Researcher: How does a nanobody hold a site made of exposed strand backbone, hydrophobic side chains and charged loops? The target is a 4-methyl-5(B-hydroxyethyl)-thiazole monophosphate biosynthesis protein from Mycoplasmatota, and numbering runs sequentially along each chain, without an antibody scheme.

Target sequence: MKLLVFIEDFFNDIELVTPLSIWKKSNKFSQIDFYHHSLKSARGQFGFAQINNILNDINLDEYDLVFIPGGRGAQDLRKNFDALDKIKKLLKQETKIAMICDAPNVLSEHKIIDSSFTSFPSDWSKEFRKDNYIKTDLVITSKFMSASSAAVAEKLAYCVLANIFSQQAAIDTFKSITGTTDITYLEHLLIK

Starting nanobody: QVQLVESGGGLVQAGGSLRLSCAASGFTYRIVIMYWYRQAPGKEREWVAAINWASGSTRYADSVKGRFTISRDNAKNTVYLQMNSLKPEDTAVYYCNVLALGGGGIHYAYWGQGTQVTVSA

Folding the sequences together gives this model.
């Protein structure tokens, strides 16, 4: 499967690096691409991560999963109509989307979300977190997975593996990451 | 298998009424909220009404307040939408949506296939 990341400058380092490291360790993605219509590189808001290989032109049909990190970069995403239009196309094409922190709030502001979701409870997004907003760590639908904060980034990463590939893929990756055979933590997170 | 089966859609003249039903089955997780959404041709899907499964408390979109009533039958795992004083702008596919609570702070949302409501002038 191929993964596309919609990247903005000042993305949250934890929200990007934690899931991508877990997904890389899984060996389930044959390709991971970063997209922005004009940036050549992007910096983490905490200054620990930098992404230098950003594509400025892509074919959306090539990707099986999309990831949208949050952070201060979400403020630029709010005004990035190129990315927002592409995200609308992806939802109509039934491509699955994982998003975290303020990214779901941006999609709600633009009326792109049409289901229950969770997000970071930022002051600016209060009016966009109304009737379909759920105060929880993670909301999973057929089309997307939304996570509340950087503290949930690891949980999101394993839930993506379980929902996109298999529960066994999540289990094998967890054992590889932790070096343990005790999967009690992970069992509480998996469907069924 | 989780299944959501909507019924009760159809053609009705303006000012008329319809009652939609959505029967939920196959859930192993606790149902928390049931929703109705709708999608008119060429428009975004929009929230219409919600009912908290445990408390029975209800919420409505401004466009349907006073005309639509959401209700539930917990014994049948069924949610209803009574639609009165229908207008042509209520024409849409109506979708049932169920929010269920899983483990580890994870909520799962499930969609029905939808039922067509057409309101003629």

Modeller: Every structure and outcome here is computed, and none has been confirmed by experiment. Initially, the binder's CDR3 loop pairs its backbone with the target strand L138 to I140. Nearby, binder R45 and R59 form salt bridges with target D114 and D131.

Researcher: The starting design is the running best. What does I106F do in CDR3?

Modeller: Predicted affinity decreases sharply. Binder I106 nestles among target L138, I140, C159 and L189, whereas the phenylalanine variant cannot be placed reliably. A rigid ring may be too bulky for this hydrophobic patch.

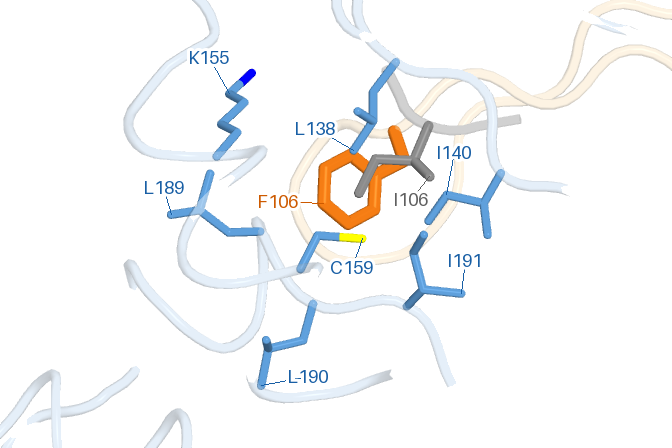
I106F near target L138, I140, C159 and L189, with the old side chain gray, the new one orange and target residues blue. Here and below, any dashes link polar atoms that lie close in one sampled model; the text goes by what most predictions agree on, which may be fewer bonds.

Researcher: What about G105V, next door?

Modeller: It comes out far behind in the prediction. Binder G105 hydrogen-bonds through its backbone to target T136, D137 and L138. Valine yields no dependable complex, perhaps because this close approach needs glycine's small size or flexibility.

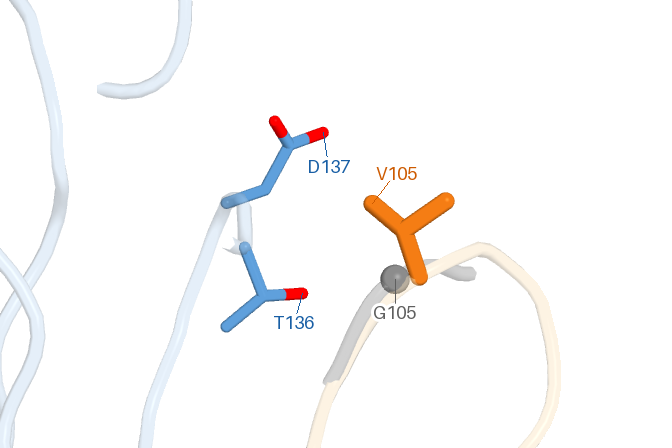
G105V beside target T136 and D137.

Researcher: And G105I?

Modeller: Predicted affinity again decreases steeply, and the binding arrangement is uncertain. Isoleucine, like valine, branches right next to the backbone and probably obstructs the same hydrogen bonds.

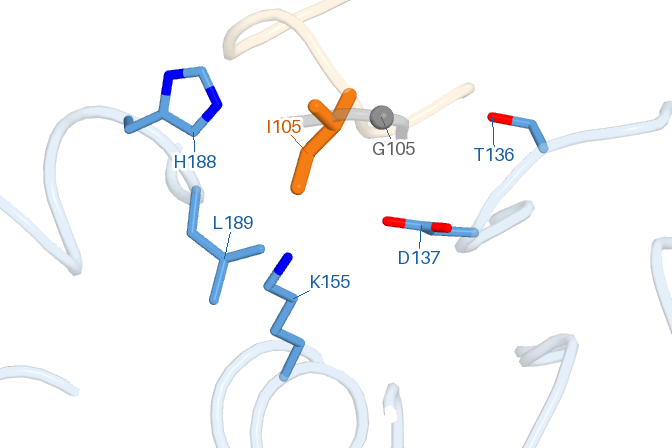
G105I with target T136, D137, K155, H188 and L189.

Researcher: How does Y35W fare in CDR1?

Modeller: This variant falls far behind in the prediction. Binder Y35 grazes target S116, D131, N132 and I134. Tryptophan only brushes I134, and the salt bridge from binder R45 to target D114 disappears. The larger ring may push the neighbouring surfaces out of alignment.

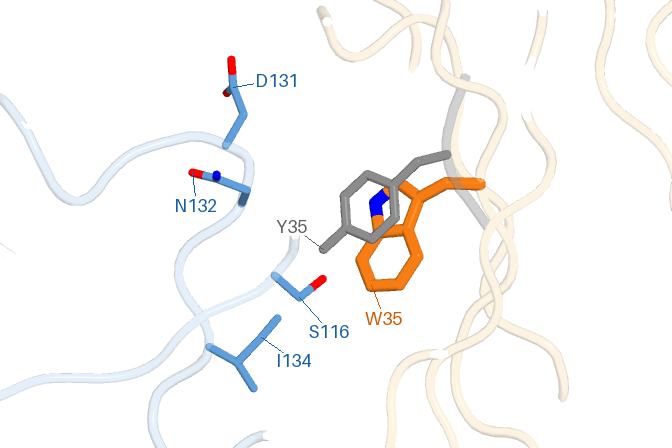
Y35W near target S116, D131, N132 and I134.

Researcher: Back in CDR3, what follows from G103P?

Modeller: Predicted affinity decreases. Glycine skims target H188, while proline rests against target I191, but binder G105 loses its backbone bond to target L138. Proline may restrict the turn leading into the strand.

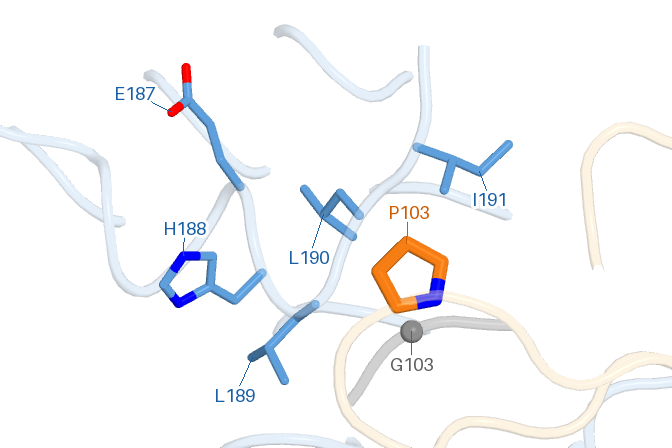
G103P beside the target stretch E187 to I191.

Researcher: What happens with Y29G in CDR1?

Modeller: The prediction is about level. Tyrosine's hydrogen bond to the target K192 backbone goes, and binder T28 supplies one instead. In CDR3, backbone bonds to target H188 and L138 give way to one with I191. The rearrangement seems to compensate, so the starting design remains the running best.

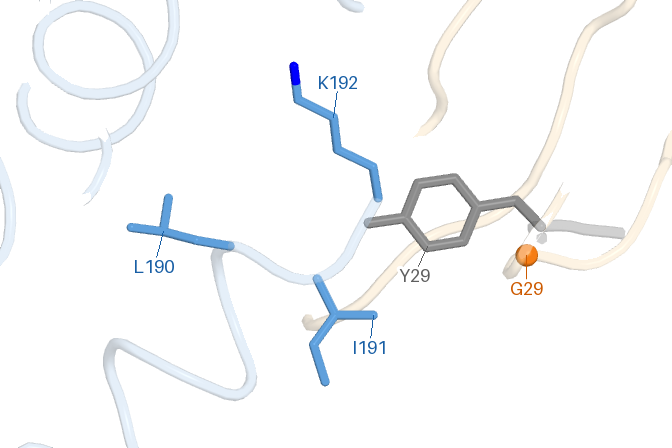
Y29G near target L190, I191 and K192.

Researcher: And H107N in CDR3?

Modeller: There is a large decrease in predicted affinity. Binder H107 lies against target I134 and T136, hydrogen-bonds to T136, and pairs its backbone with L138 and I140. Asparagine leaves no trustworthy placement. It can still make hydrogen bonds, so the missing ring surface is a plausible cause.

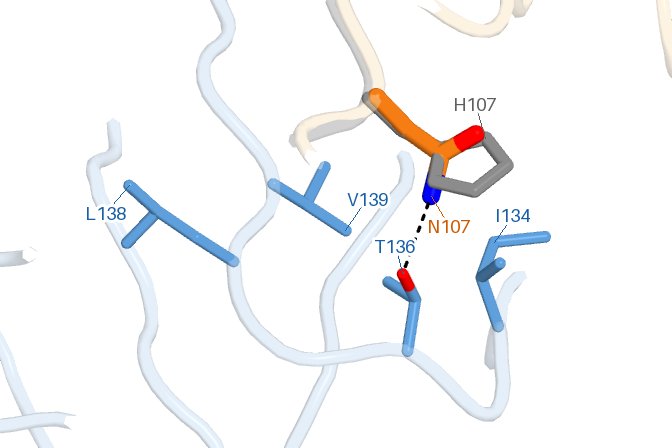
H107N with target I134, T136, L138 and V139.

Researcher: What does A109D change, further along CDR3?

Modeller: It comes out ahead in the prediction and becomes the running best. Like alanine, aspartate pairs its backbone with target I140 and touches T141. Binder Y35 and L99 gain contact with target S116, although binder G105 loses its bond to target L138. Aspartate may suit these serine- and threonine-rich surroundings, but it shows no new bond of its own.

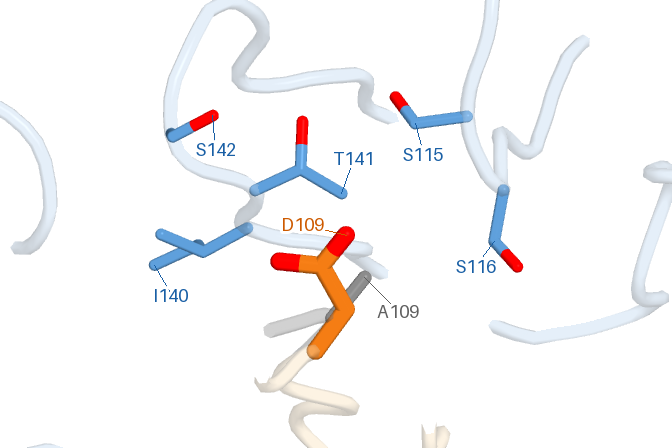
A109D among target S115, S116, I140, T141 and S142.

Researcher: With D109 in place, what about G102R in CDR3?

Modeller: Predicted affinity increases, making G102R/A109D the running best. Glycine has no lasting contact, whereas arginine bonds through its backbone to target H188 and leans on I191. Binder G105 recovers its bond to target L138, while some neighbouring contacts drop away. The long side chain probably helps secure the loop against the target's C-terminal end.

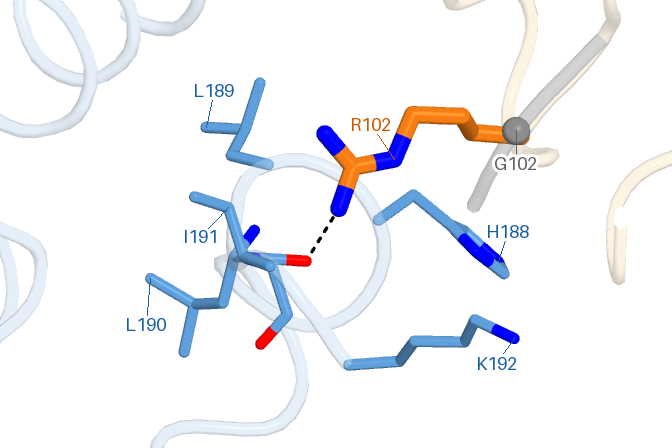
G102R beside the target stretch H188 to K192.

Researcher: How does H107Y compare?

Modeller: Predicted affinity is essentially unchanged, and histidine stays. Tyrosine keeps the strand pairing and the contacts with target I134 and T136, adding V139 but losing the hydrogen bond to T136. Together with the asparagine result, this suggests that a ring matters more than that bond.

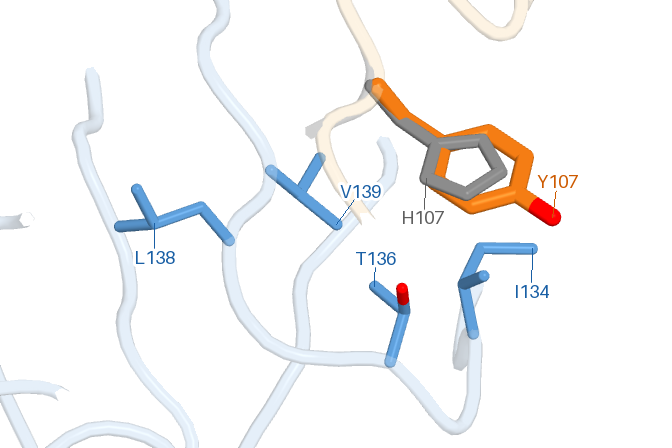
H107Y with target I134, T136, L138 and V139.

Researcher: And Y108F, the next CDR3 position?

Modeller: It finishes about even in the prediction and is not kept. Both rings lie against target I140, but only tyrosine hydrogen-bonds to target N163. That hydroxyl appears to contribute little.

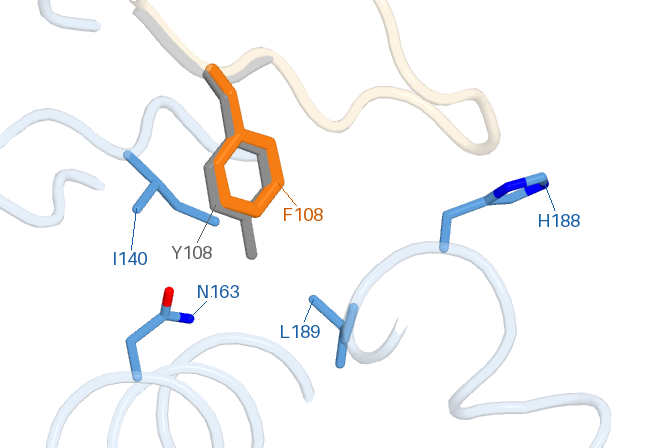
Y108F near target I140, N163, H188 and L189.

Researcher: What is the effect of I106L?

Modeller: Leucine comes out behind in the prediction. In the running best, isoleucine touches target L138, K155, H188 and L189. Leucine trades K155 and H188 for I140, and binder W111 loses contact with target S115. The two side chains are the same size, so shape seems to count, and isoleucine's branching also favors an extended backbone.

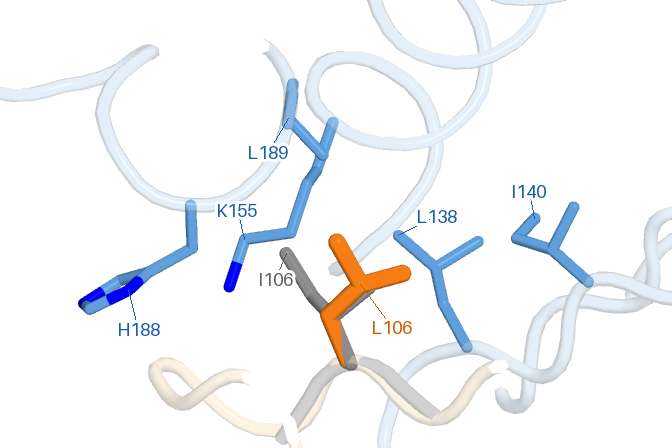
I106L among target L138, I140, K155, H188 and L189.

Researcher: What about G103D?

Modeller: Predicted affinity decreases. Aspartate makes fuller contact with target H188 than glycine does, but binder R102 loses its backbone bond to that histidine. Both aspartate and proline cost a nearby backbone bond, suggesting that the turn relies on glycine's freedom.

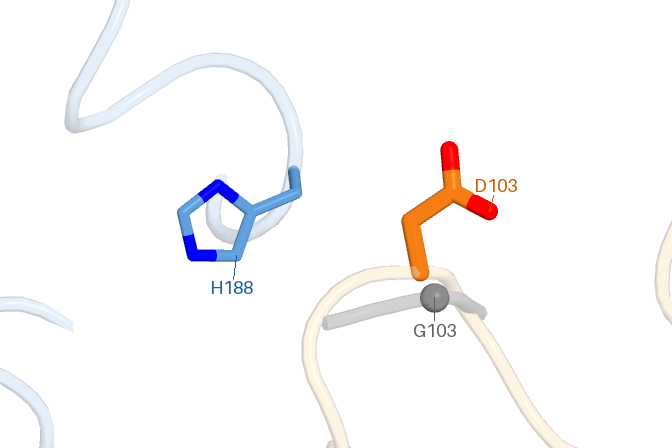
G103D beside target H188.

Researcher: How does Y108V do?

Modeller: It moves ahead in the prediction, so G102R/Y108V/A109D is the running best. Valine only grazes target I140 and lacks the bond to N163, while binder R102 now settles against target H188. Since phenylalanine makes no difference, a smaller, strand-favoring residue may be what helps the loop seat itself.

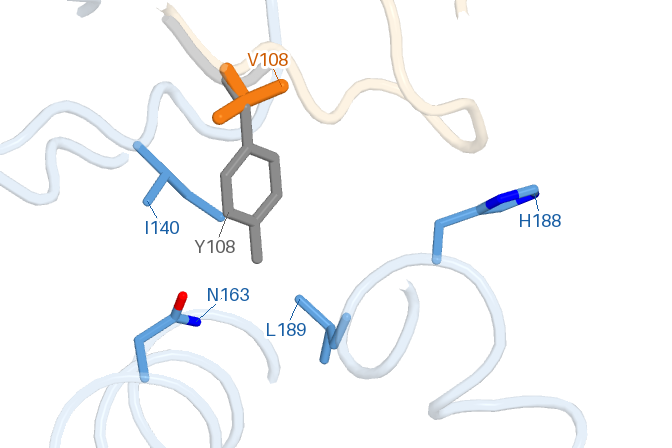
Y108V near target I140, N163, H188 and L189.

Researcher: And L99Q, near the start of CDR3?

Modeller: Predicted affinity decreases greatly. Leucine touches target S116 and I134, and glutamine keeps only I134. Binder R59 loses a hydrogen bond to the target K130 backbone, though binder Y35 gains one to the target D131 backbone. A polar amide is probably a poor partner for the hydrophobic I134.

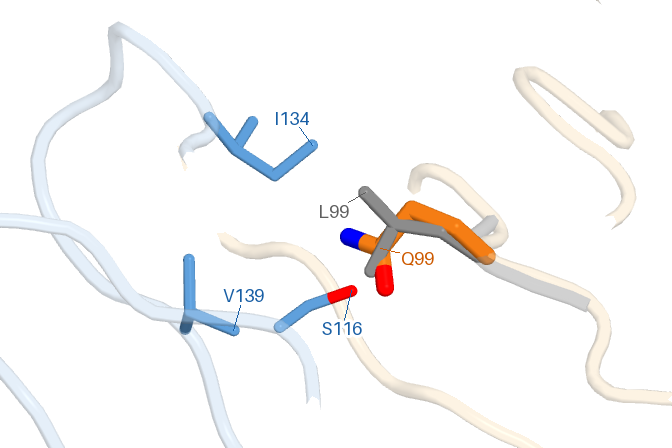
L99Q with target S116, I134 and V139.

Researcher: What does D109L give?

Modeller: The prediction puts it far behind. Leucine preserves the contacts with target I140 and T141, but binder L99 leaves target S116. Binder R45 also loses its salt bridge to target D114, while moving away from the like-charged K143. With aspartate ahead of alanine and leucine behind aspartate, this spot seems to prefer a compact, polar group.

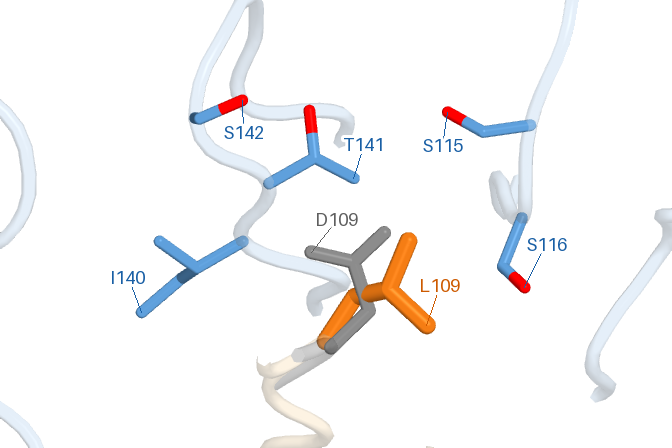
D109L among target S115, S116, I140, T141 and S142.

Researcher: What happens with Y35S?

Modeller: Predicted affinity holds roughly steady, and the mutation is not carried forward. Serine gives up tyrosine's faint contacts with target S116, D131 and N132, while binder Y37 gains a hydrogen bond to the S116 backbone. The position apparently tolerates shrinking much better than growing to tryptophan.

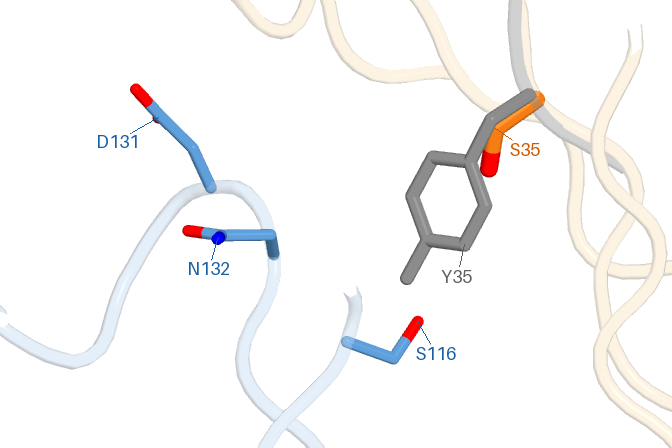
Y35S near target S116, D131 and N132.

Researcher: And R59K in CDR2?

Modeller: It is about level in the prediction, so arginine stays. Binder R59 hydrogen-bonds to the target K130 backbone and lies against D131, whereas lysine merely brushes K130. Those contacts seem dispensable, although both residues are positive, which leaves the role of charge open.

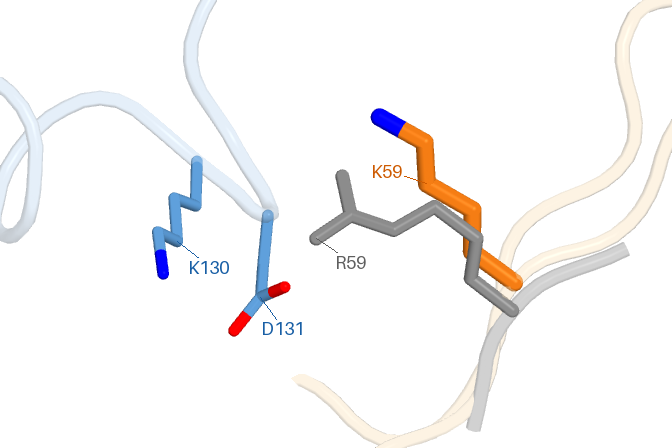
R59K beside target K130 and D131.

Researcher: Which design is best overall?

Modeller: G102R/Y108V/A109D, which comes out far ahead of the start in the prediction, with a confidently modelled interface.

Final sequence: QVQLVESGGGLVQAGGSLRLSCAASGFTYRIVIMYWYRQAPGKEREWVAAINWASGSTRYADSVKGRFTISRDNAKNTVYLQMNSLKPEDTAVYYCNVLALRGGGIHVDYWGQGTQVTVSA

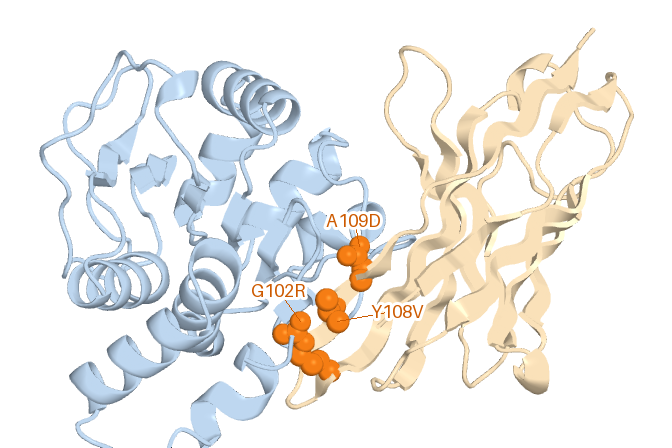
The final complex, with the target pale blue, the binder pale orange and side chains that differ from the start as orange spheres.

Researcher: What does this target want from a binder?

Modeller: The predictions favor a CDR3 whose backbone runs along target T136 to I140, bonding through binder positions 105, 107 and 109. They favor glycine at 103 and 105, isoleucine at 106 against target L138 and L189, and a histidine or tyrosine ring at 107. Binder L99 gives target I134 a hydrophobic partner, R102 holds target H188, and compact residues suit 108 and 109, namely valine and aspartate. Binder R45 keeps its salt bridge to target D114, which is absent in some of the variants predicted to be much weaker.

Binder positions 29, 35 and 59 accept the smaller replacements tried without a predicted gain. The predictions argue against branched side chains at 105, proline or aspartate at 103, phenylalanine or leucine at 106, amides at 99 or 107, leucine at 109 and tryptophan at 35. They also discourage adding a local contact at the expense of a neighbouring backbone hydrogen bond, as both mutations at 103 do.